# Reshaping a nanobody against a Sphingobacterium DUF1883 protein

Our starting design is a 116-residue nanobody that sits with all three CDR loops against its target, a DUF1883 domain-containing protein from Sphingobacterium. Every structure and binding effect here is computed, not measured.

Target, possibly one domain of the protein: MCSLRTLSQIGETLVTQAACCGVIHIWHNNLILRLSITGLRNFSKFLNGILFEADCVEFPSGEWKVIIDTPSPEIRFAMEQNEFSDFKHAVQQALLMHEVYVIMEN

Starting binder: QVQLVESGGGLVQPRGSLRLSCAASGFTGRIGDMSWYRQAPGKEREMVSTIGSWSGYTNYSDSVKGRFTISRDNAKNTVYLHMNSLKPEDTAVYYCNAEVGLRSPWGQGTQVTVSS

Predicted complex (target, then binder):
């Protein structure tokens, strides 16, 4: 049975990895984003380039959010500042914890 | 004001090649997916290719698969379309489209003509 390990959990974001195949799941609210480890690295770089104050847009509701692309062109995240901060940190921590597990197991 | 400027079009012989570019400027925030569309006289505008901002995602219409390659340079906010093995059927005005925030602006288009 393939074990599942938690790489990070911050706010409404949980990042897990299936130990047997290495698939990453980013669980955020009602969505699950599925990535390879290479995809996670690329996503982390993308998120690190986002500065909320510079990159946010005003939504019709009057709220300011950043738009985050996914590998699916039909789906994008829209996050307010605290949500984005937590999401970004969860992804960063997940990548770091992946490296820790790699070192411990090799 | 967001501006998408296409370039690289022109007259080319069959089986020839062209490289289209589309540069984005005048925006705040970040650019999401970028796409090429084309419209031949008397026809509807059709998707040619789309490229994602970070994931490696690309998509091509069946009519161009294997002949066209989309790429982007995020540092320059520029998308490219490398067109090889061109056919008279590829003659069209090629338009750039990009997701910028909640908007999806279009460029003015660049003419590609493949002589018969």
């Amino acid at each position: 049975m393939c074990s599942l390990r938690t790489l990070s959990q911050i706010g409404e974001t949980l990042v897990t990895q299936a130990a047997c195949c290495g698939v990453i799941h980013i669980w955020h609210n009602n969505l699950i984003l599925r990535l390879s480890i290479t995809g996670l690295r690329n996503f982390s770089k993308f998120l690190n380039g986002i500065l909320f104050e510079a990159d946010c847009v005003e939504f019709p509701s009057g709220e300011w959010k950043v738009i985050i692309d996914t590998p699916s062109p039909e789906i994008r995240f829209a996050m307010e500042q605290n949500e984005f901060s937590d999401f970004k940190h969860a992804v960063q921590q997940a990548l770091l914890m992946h490296e820790v597990y790699v070192i411990m197991e090799n | 004001q967001v501006q998408l400027v296409e370039s690289g079009g022109g007259l080319v012989q069959p089986r020839g090649s062209l490289r289209l570019s589309c540069a984005a400027s005048g925006f705040t925030g970040r650019i999401g997916d970028m796409s090429w569309y084309r419209q031949a006289p008397g026809k509807e505008r059709e998707m040619v290719s789309t490229i994602g901002s970070w994931s490696g995602y690309t998509n091509y219409s069946d009519s161009v698969k294997g002949r066209f390659t989309i790429s982007r340079d995020n540092a320059k906010n520029t998308v490219y379309l490398h067109m090889n093995s061109l056919k008279p059927e590829d003659t069209a005005v090629y338009y750039c489209n990009a997701e910028v925030g909640l908007r999806s602006p279009w460029g003015q288009g660049t003419q590609v003509t493949v002589s018969s």

Numbering runs sequentially along each chain, without an antibody scheme. The binder's CDR1 reaches the target's Gly49, Ile50 and Asp55. In CDR2, Trp54 rests among Leu35, Phe43 and Phe46 of the target, while Ser53 hydrogen-bonds to its Asp69. CDR3 meets the target's Arg76 and, through Leu102, its Phe59 and Ile67.

We compare each mutant with the parent, the best design so far.

## 1. Positions 32 and 33

We begin in CDR1, with serine in place of Gly32 and phenylalanine in place of Asp33. The glycine only grazes the target's Asp69, and the aspartate sets a like charge beside it.

With both mutations applied, predicted binding is enhanced, and this mutant becomes the parent. Ser32 hydrogen-bonds to Asp69, Phe33 lies against the target's Asp69, Ser72 and Pro73, and the binder's Glu99 no longer crowds Asp69. Less repulsion and a better fit probably help, though we cannot divide the credit.

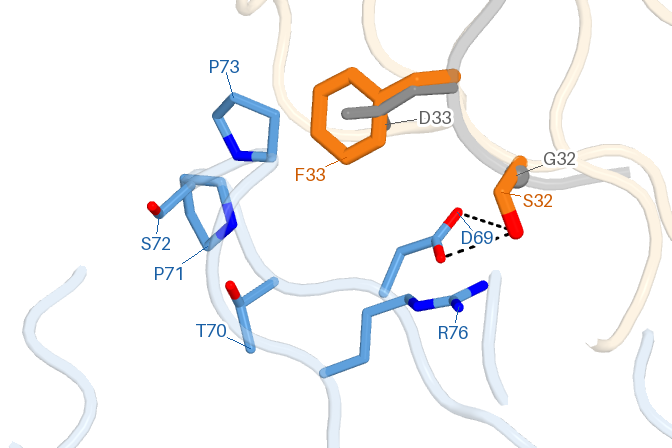
Ser32 and Phe33 near the target's Asp69, Ser72 and Pro73, with old side chains gray, new ones orange and target residues blue. These views use one predicted model apiece and draw its polar contacts as dashes; some don't hold up in repeat predictions, and the text doesn't count them.

## 2. Position 55

Next comes threonine in place of Ser55, a CDR2 residue touching the target's Pro71.

Within the binder, this change decreases the predicted affinity, so serine stays. Threonine touches the same proline, and the contacts leave the loss unexplained.

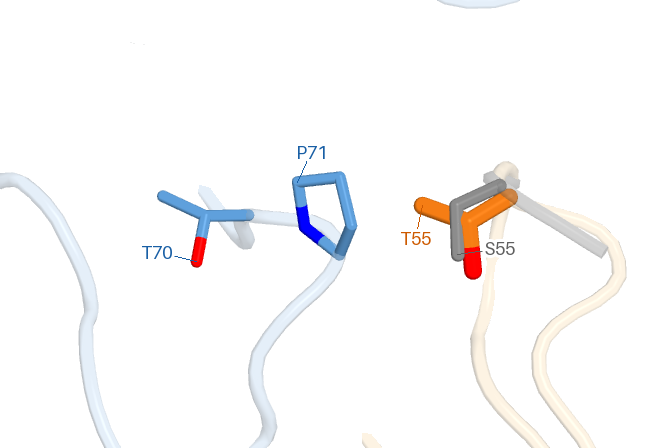
Threonine in place of Ser55, beside the target's Thr70 and Pro71.

## 3. Position 30

Now take tryptophan in place of Arg30. This CDR1 arginine hydrogen-bonds to the backbone of the target's Gly49 and leans on Ile50 and Asp55.

Put simply, the mutant is expected to stick less tightly, and we keep arginine. Tryptophan covers the target's Phe46, Ile50, Asp55 and Ile67 and hydrogen-bonds to Asp69, but loses the Gly49 bond. A bulky ring may suit this partly polar spot poorly, despite its wider reach.

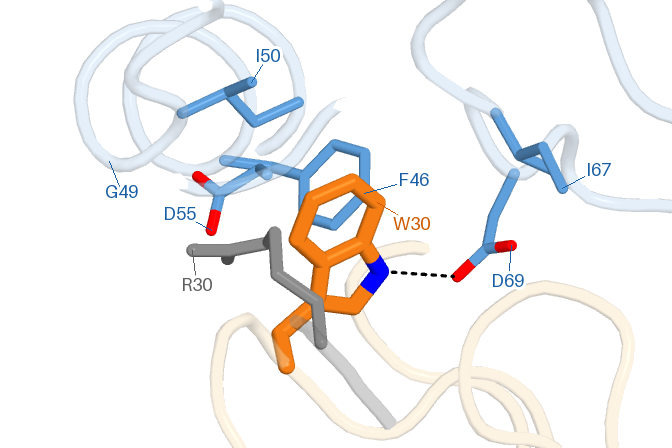
Tryptophan in place of Arg30, among the target's Phe46, Ile50, Asp55 and Asp69.

## 4. Positions 32 and 57

Here we have arginine in place of Ser32 and tryptophan in place of Tyr57. The serine hydrogen-bonds to the target's Asp69, and the CDR2 tyrosine rests on its Pro73.

For this mutant, the modelled association is strongly disfavored relative to the parent, which stands. No reliable binding arrangement emerges. Both side chains grow, so crowding is plausible, but either could be responsible.

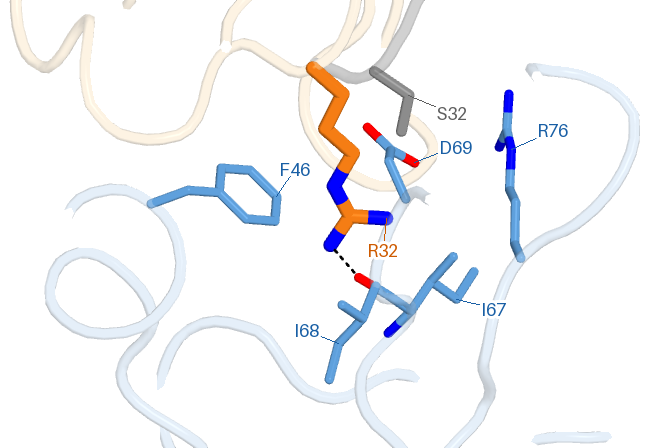
Arginine in place of Ser32, with the target's Phe46, Asp69 and Arg76.

## 5. Positions 30 and 33

Consider histidine in place of Arg30, with aspartate in place of Phe33. The arginine meets the target's Gly49, Ile50 and Asp55, and the phenylalanine its Asp69, Ser72 and Pro73.

With this pair, the computed association seems to deteriorate, and neither is kept. His30 reaches only Phe46 of the target, Asp33 just brushes Pro73, and the binder's Gly101 loses its backbone hydrogen bond to the target's Arg76. The thinner interface probably matters, whichever mutation causes it.

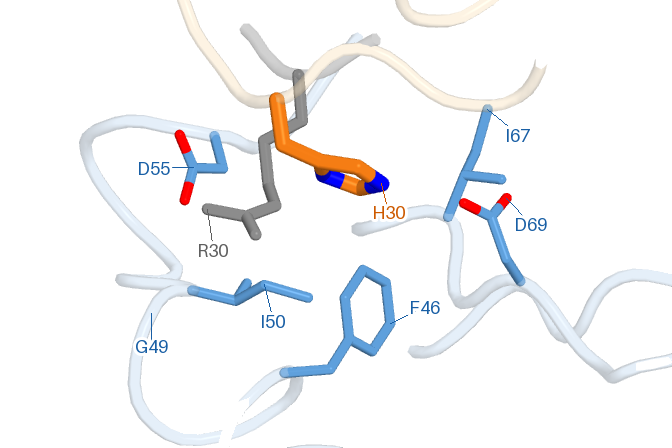
Histidine in place of Arg30, near the target's Phe46, Gly49 and Asp55.

## 6. Position 99

We move to CDR3, with arginine in place of Glu99, which forms a salt bridge with the target's Arg76.

With the charge reversed, binding is predicted to be enhanced, and this becomes the parent. Arg99 makes a salt bridge with the target's Asp69, lies against Pro73 and hydrogen-bonds to that proline's backbone. The binder's Ser32 settles against the target's Phe46 and Asp69, and Leu102 against Val57. The binder's Arg30 lets go of Gly49 and Ile50 and now pairs with Asp55. These gains apparently outweigh the like charge near Arg76.

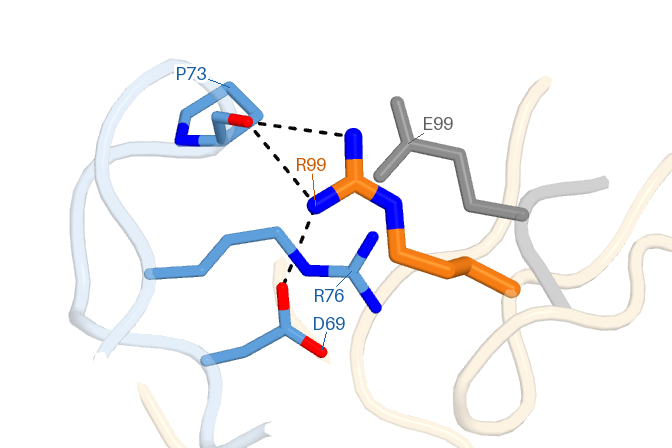
Arginine in place of Glu99, with the target's Asp69, Pro73 and Arg76.

## 7. Positions 32 and 33

This mutant has proline in place of Ser32 and arginine in place of Phe33. Both old residues contact the target's Asp69, with serine also touching Phe46 and phenylalanine Pro73.

Together, the changes sharply decrease the predicted affinity, so we drop them. The binder docks differently: Pro32 finds no stable partner, while Arg33 forms a salt bridge with the target's Asp55 and meets Gly49, Leu51 and Ala54. Proline cannot donate serine's hydrogen bond, and arginine may favor the other site, but their effects are entangled.

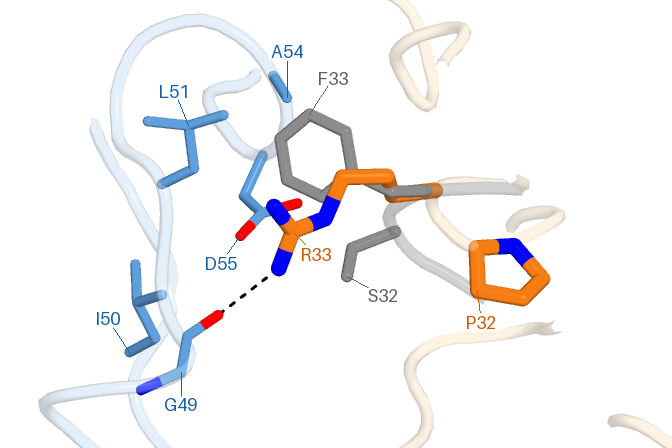
Pro32 and Arg33 with the target's Gly49, Leu51, Ala54 and Asp55, the old binder laid onto the new pose.

## 8. Position 30

Now comes threonine in place of Arg30, the salt-bridge partner of the target's Asp55.

In short, the mutant is predicted to stick about as before, and arginine remains. Threonine trades the bridge for contact with the target's Ile50, suggesting that this charge pair is replaceable.

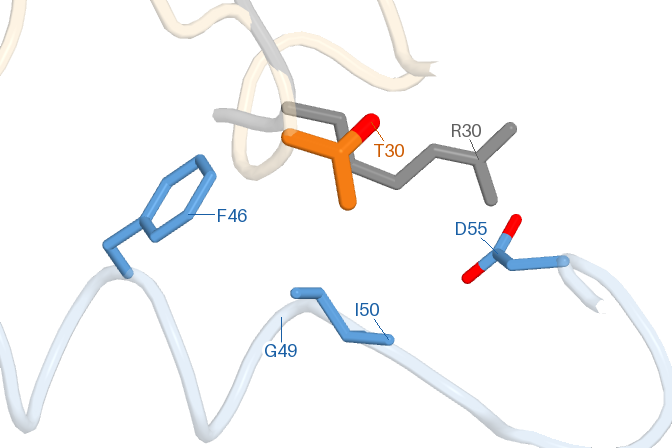
Threonine in place of Arg30, near the target's Ile50 and Asp55.

## 9. Positions 33 and 99

Take tyrosine in place of Phe33 and alanine in place of Arg99. Both old residues touch the target's Asp69 and Pro73, the arginine through a salt bridge and a hydrogen bond.

For this binder, computed association is disfavored, and the parent stays. Tyr33 adds hydrogen bonds to the target's backbone at Thr70 and Ser72, but Ala99 scarcely reaches Arg76. The binder's Ser32 and Leu102 also lose packing, while Arg30 and Ser53 gain hydrogen bonds. Losing the Asp69 salt bridge may be costly, though this pair alone cannot show it.

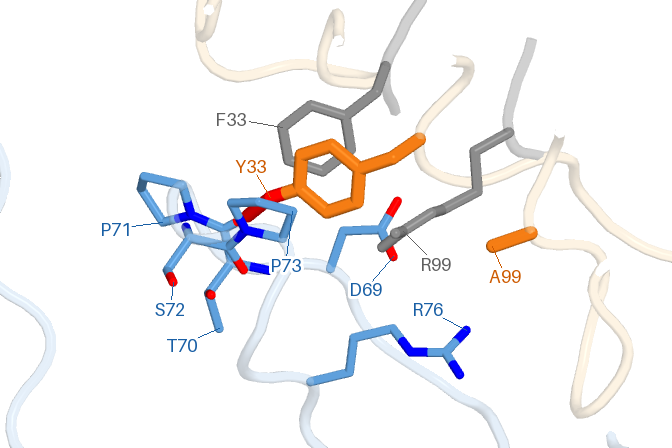
Tyr33 and Ala99, with the target's Asp69, Ser72, Pro73 and Arg76.

## 10. Position 33

Here is tyrosine in place of Phe33 by itself, replacing the ring against the target's Asp69 and Pro73.

The predicted association seems to hold, and phenylalanine stays. Tyrosine keeps those contacts and hydrogen-bonds to the target's backbone from Thr70 to Ser72, perhaps merely replacing bonds to water. That points to Ala99 as the previous mutant's weakness.

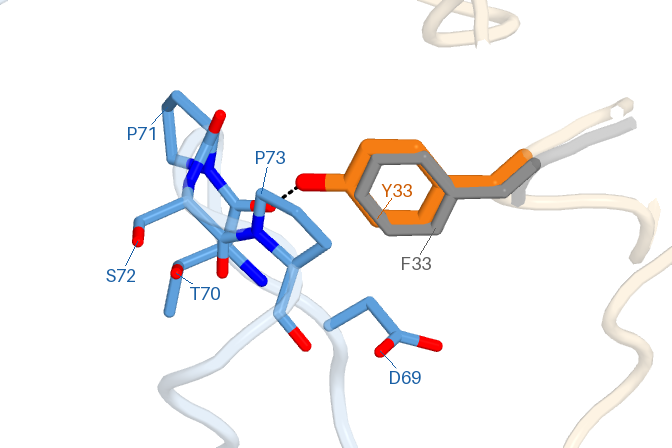
Tyrosine in place of Phe33, along the target's Asp69 to Pro73.

## 11. Position 55

Next is asparagine in place of Ser55, which touches the target's Pro71.

With asparagine there, modelled binding is roughly maintained, and we retain serine. The contact is unchanged. Since threonine fared worse, branching near the backbone may matter more than size, though threonine was tried in an earlier parent.

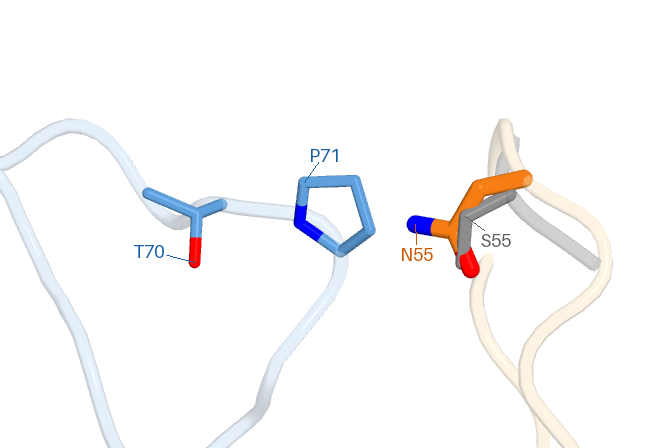
Asparagine in place of Ser55, beside the target's Thr70 and Pro71.

## 12. Positions 33 and 54

Now we have isoleucine in place of Phe33 and valine in place of Trp54. The phenylalanine covers the target's Asp69 and Pro73, and the tryptophan spans Leu35, Asn42, Phe43, Phe46, Thr70 and Pro71.

These changes greatly decrease the computed affinity and are discarded. The binder finds no trustworthy placement. Shrinking both aromatic residues at once may remove too much packing.

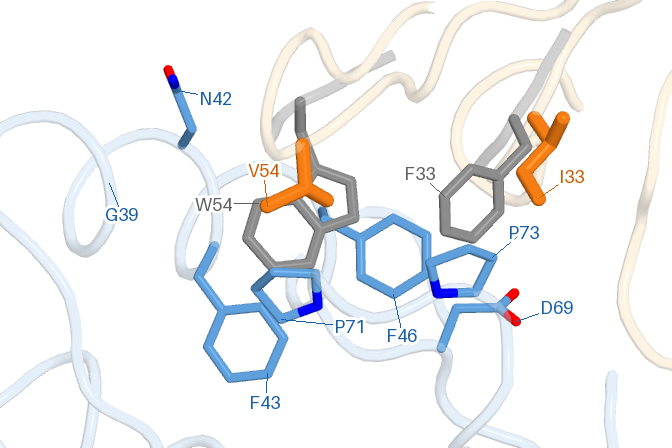
Ile33 and Val54, with the target's Phe43, Phe46, Asp69 and Pro73.

## 13. Position 54

Consider isoleucine in place of Trp54, the ring wedged between the target's helix at Phe43 and its loop at Pro71.

Simply put, this binder is expected to stick about as tightly, so tryptophan stays. Isoleucine still reaches the target's Phe43, Phe46 and Pro71, while the binder's Phe33 shifts from Asp69 toward Ser72. Covering that hydrophobic core appears to be enough.

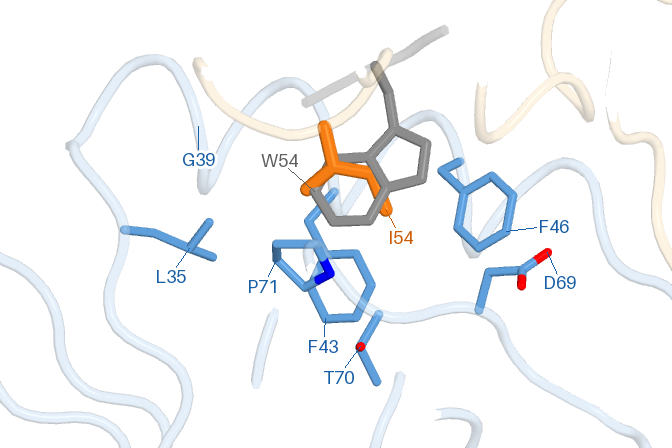
Isoleucine in place of Trp54, among the target's Phe43, Phe46 and Pro71.

## 14. Positions 54 and 57

This mutant carries glutamine in place of Trp54 and phenylalanine in place of Tyr57. The tryptophan fills the target's patch around Phe43 and Phe46, and the tyrosine meets its Pro73.

Predicted association is heavily disfavored, and the parent stands. No convincing complex forms. A polar amide probably suits that greasy patch badly, although the lost tyrosine hydroxyl could contribute.

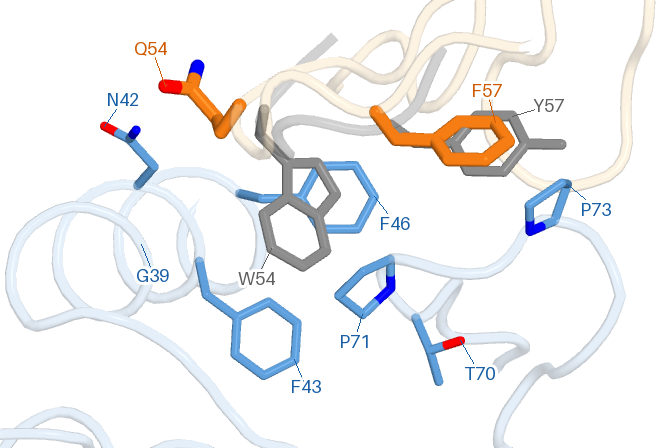
Gln54 and Phe57 with the target's Phe43, Phe46 and Pro73, the mutant laid onto the earlier design's pose.

## 15. Position 101

Take tryptophan in place of Gly101, a CDR3 residue whose backbone hydrogen-bonds to the target's Arg76.

The modelled association seems to weaken, so glycine remains. That bond survives, the ring meets the target's Asp55, and the binder's Arg30 regains its bond to Gly49. These contacts do not explain the decline; perhaps the loop needs glycine's flexibility.

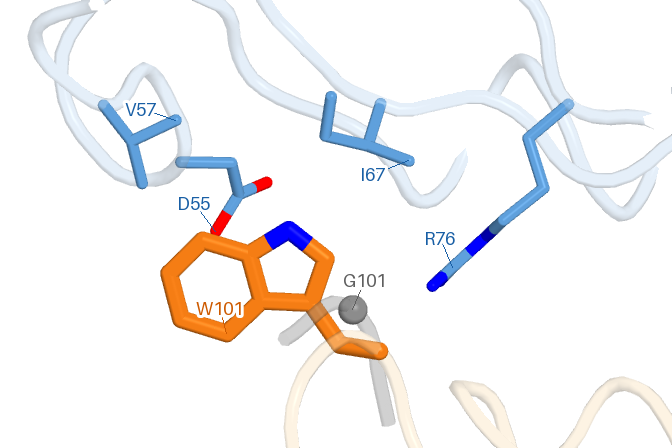
Tryptophan in place of Gly101, near the target's Asp55 and Arg76.

## 16. Position 29

Here we have tyrosine in place of Gly29, a CDR1 residue that just skims the target's Phe46.

With this mutation, predicted binding is about the same, and the parent is kept. Tyr29 rests on the target's Gly49, and the binder's Phe33 picks up Pro71. Such peripheral contacts apparently add little.

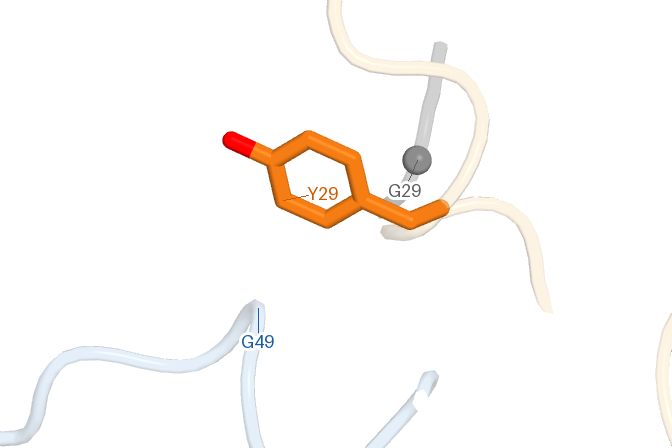
Tyrosine in place of Gly29, beside the target's Gly49.

## What this target wants

The best design is mutant 6, carrying Ser32, Phe33 and Arg99. It is predicted to bind far better than the start, with moderate confidence in the modelled interface.

Final binder: QVQLVESGGGLVQPRGSLRLSCAASGFTGRISFMSWYRQAPGKEREMVSTIGSWSGYTNYSDSVKGRFTISRDNAKNTVYLHMNSLKPEDTAVYYCNARVGLRSPWGQGTQVTVSS

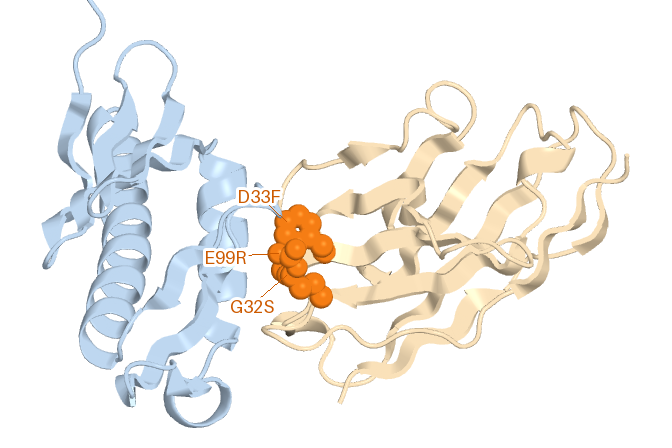
The final complex, with the target pale blue, the binder pale orange and side chains that differ from the start as orange spheres.

The predictions favor a binder built around the target's Asp69: a small hydrogen-bond donor at binder position 32, phenylalanine or tyrosine at 33, and arginine at 99. They also favor a sizeable hydrophobe, tryptophan or isoleucine, at 54, facing the target's Phe43, Phe46 and Pro71. The binder's Tyr57 and Leu102 complete the packing, though neither is varied alone, and glycine is preferred to tryptophan at 101.

Binder position 30 accepts arginine or threonine, 55 serine or asparagine, and 29 glycine or tyrosine. The predictions argue against acids near the target's Asp69, tryptophan at binder position 30 and threonine at 55. On the weaker evidence of paired mutations, they also discourage arginine or proline at 32, a polar residue at 54, and giving up the rings at 33 and 54 together.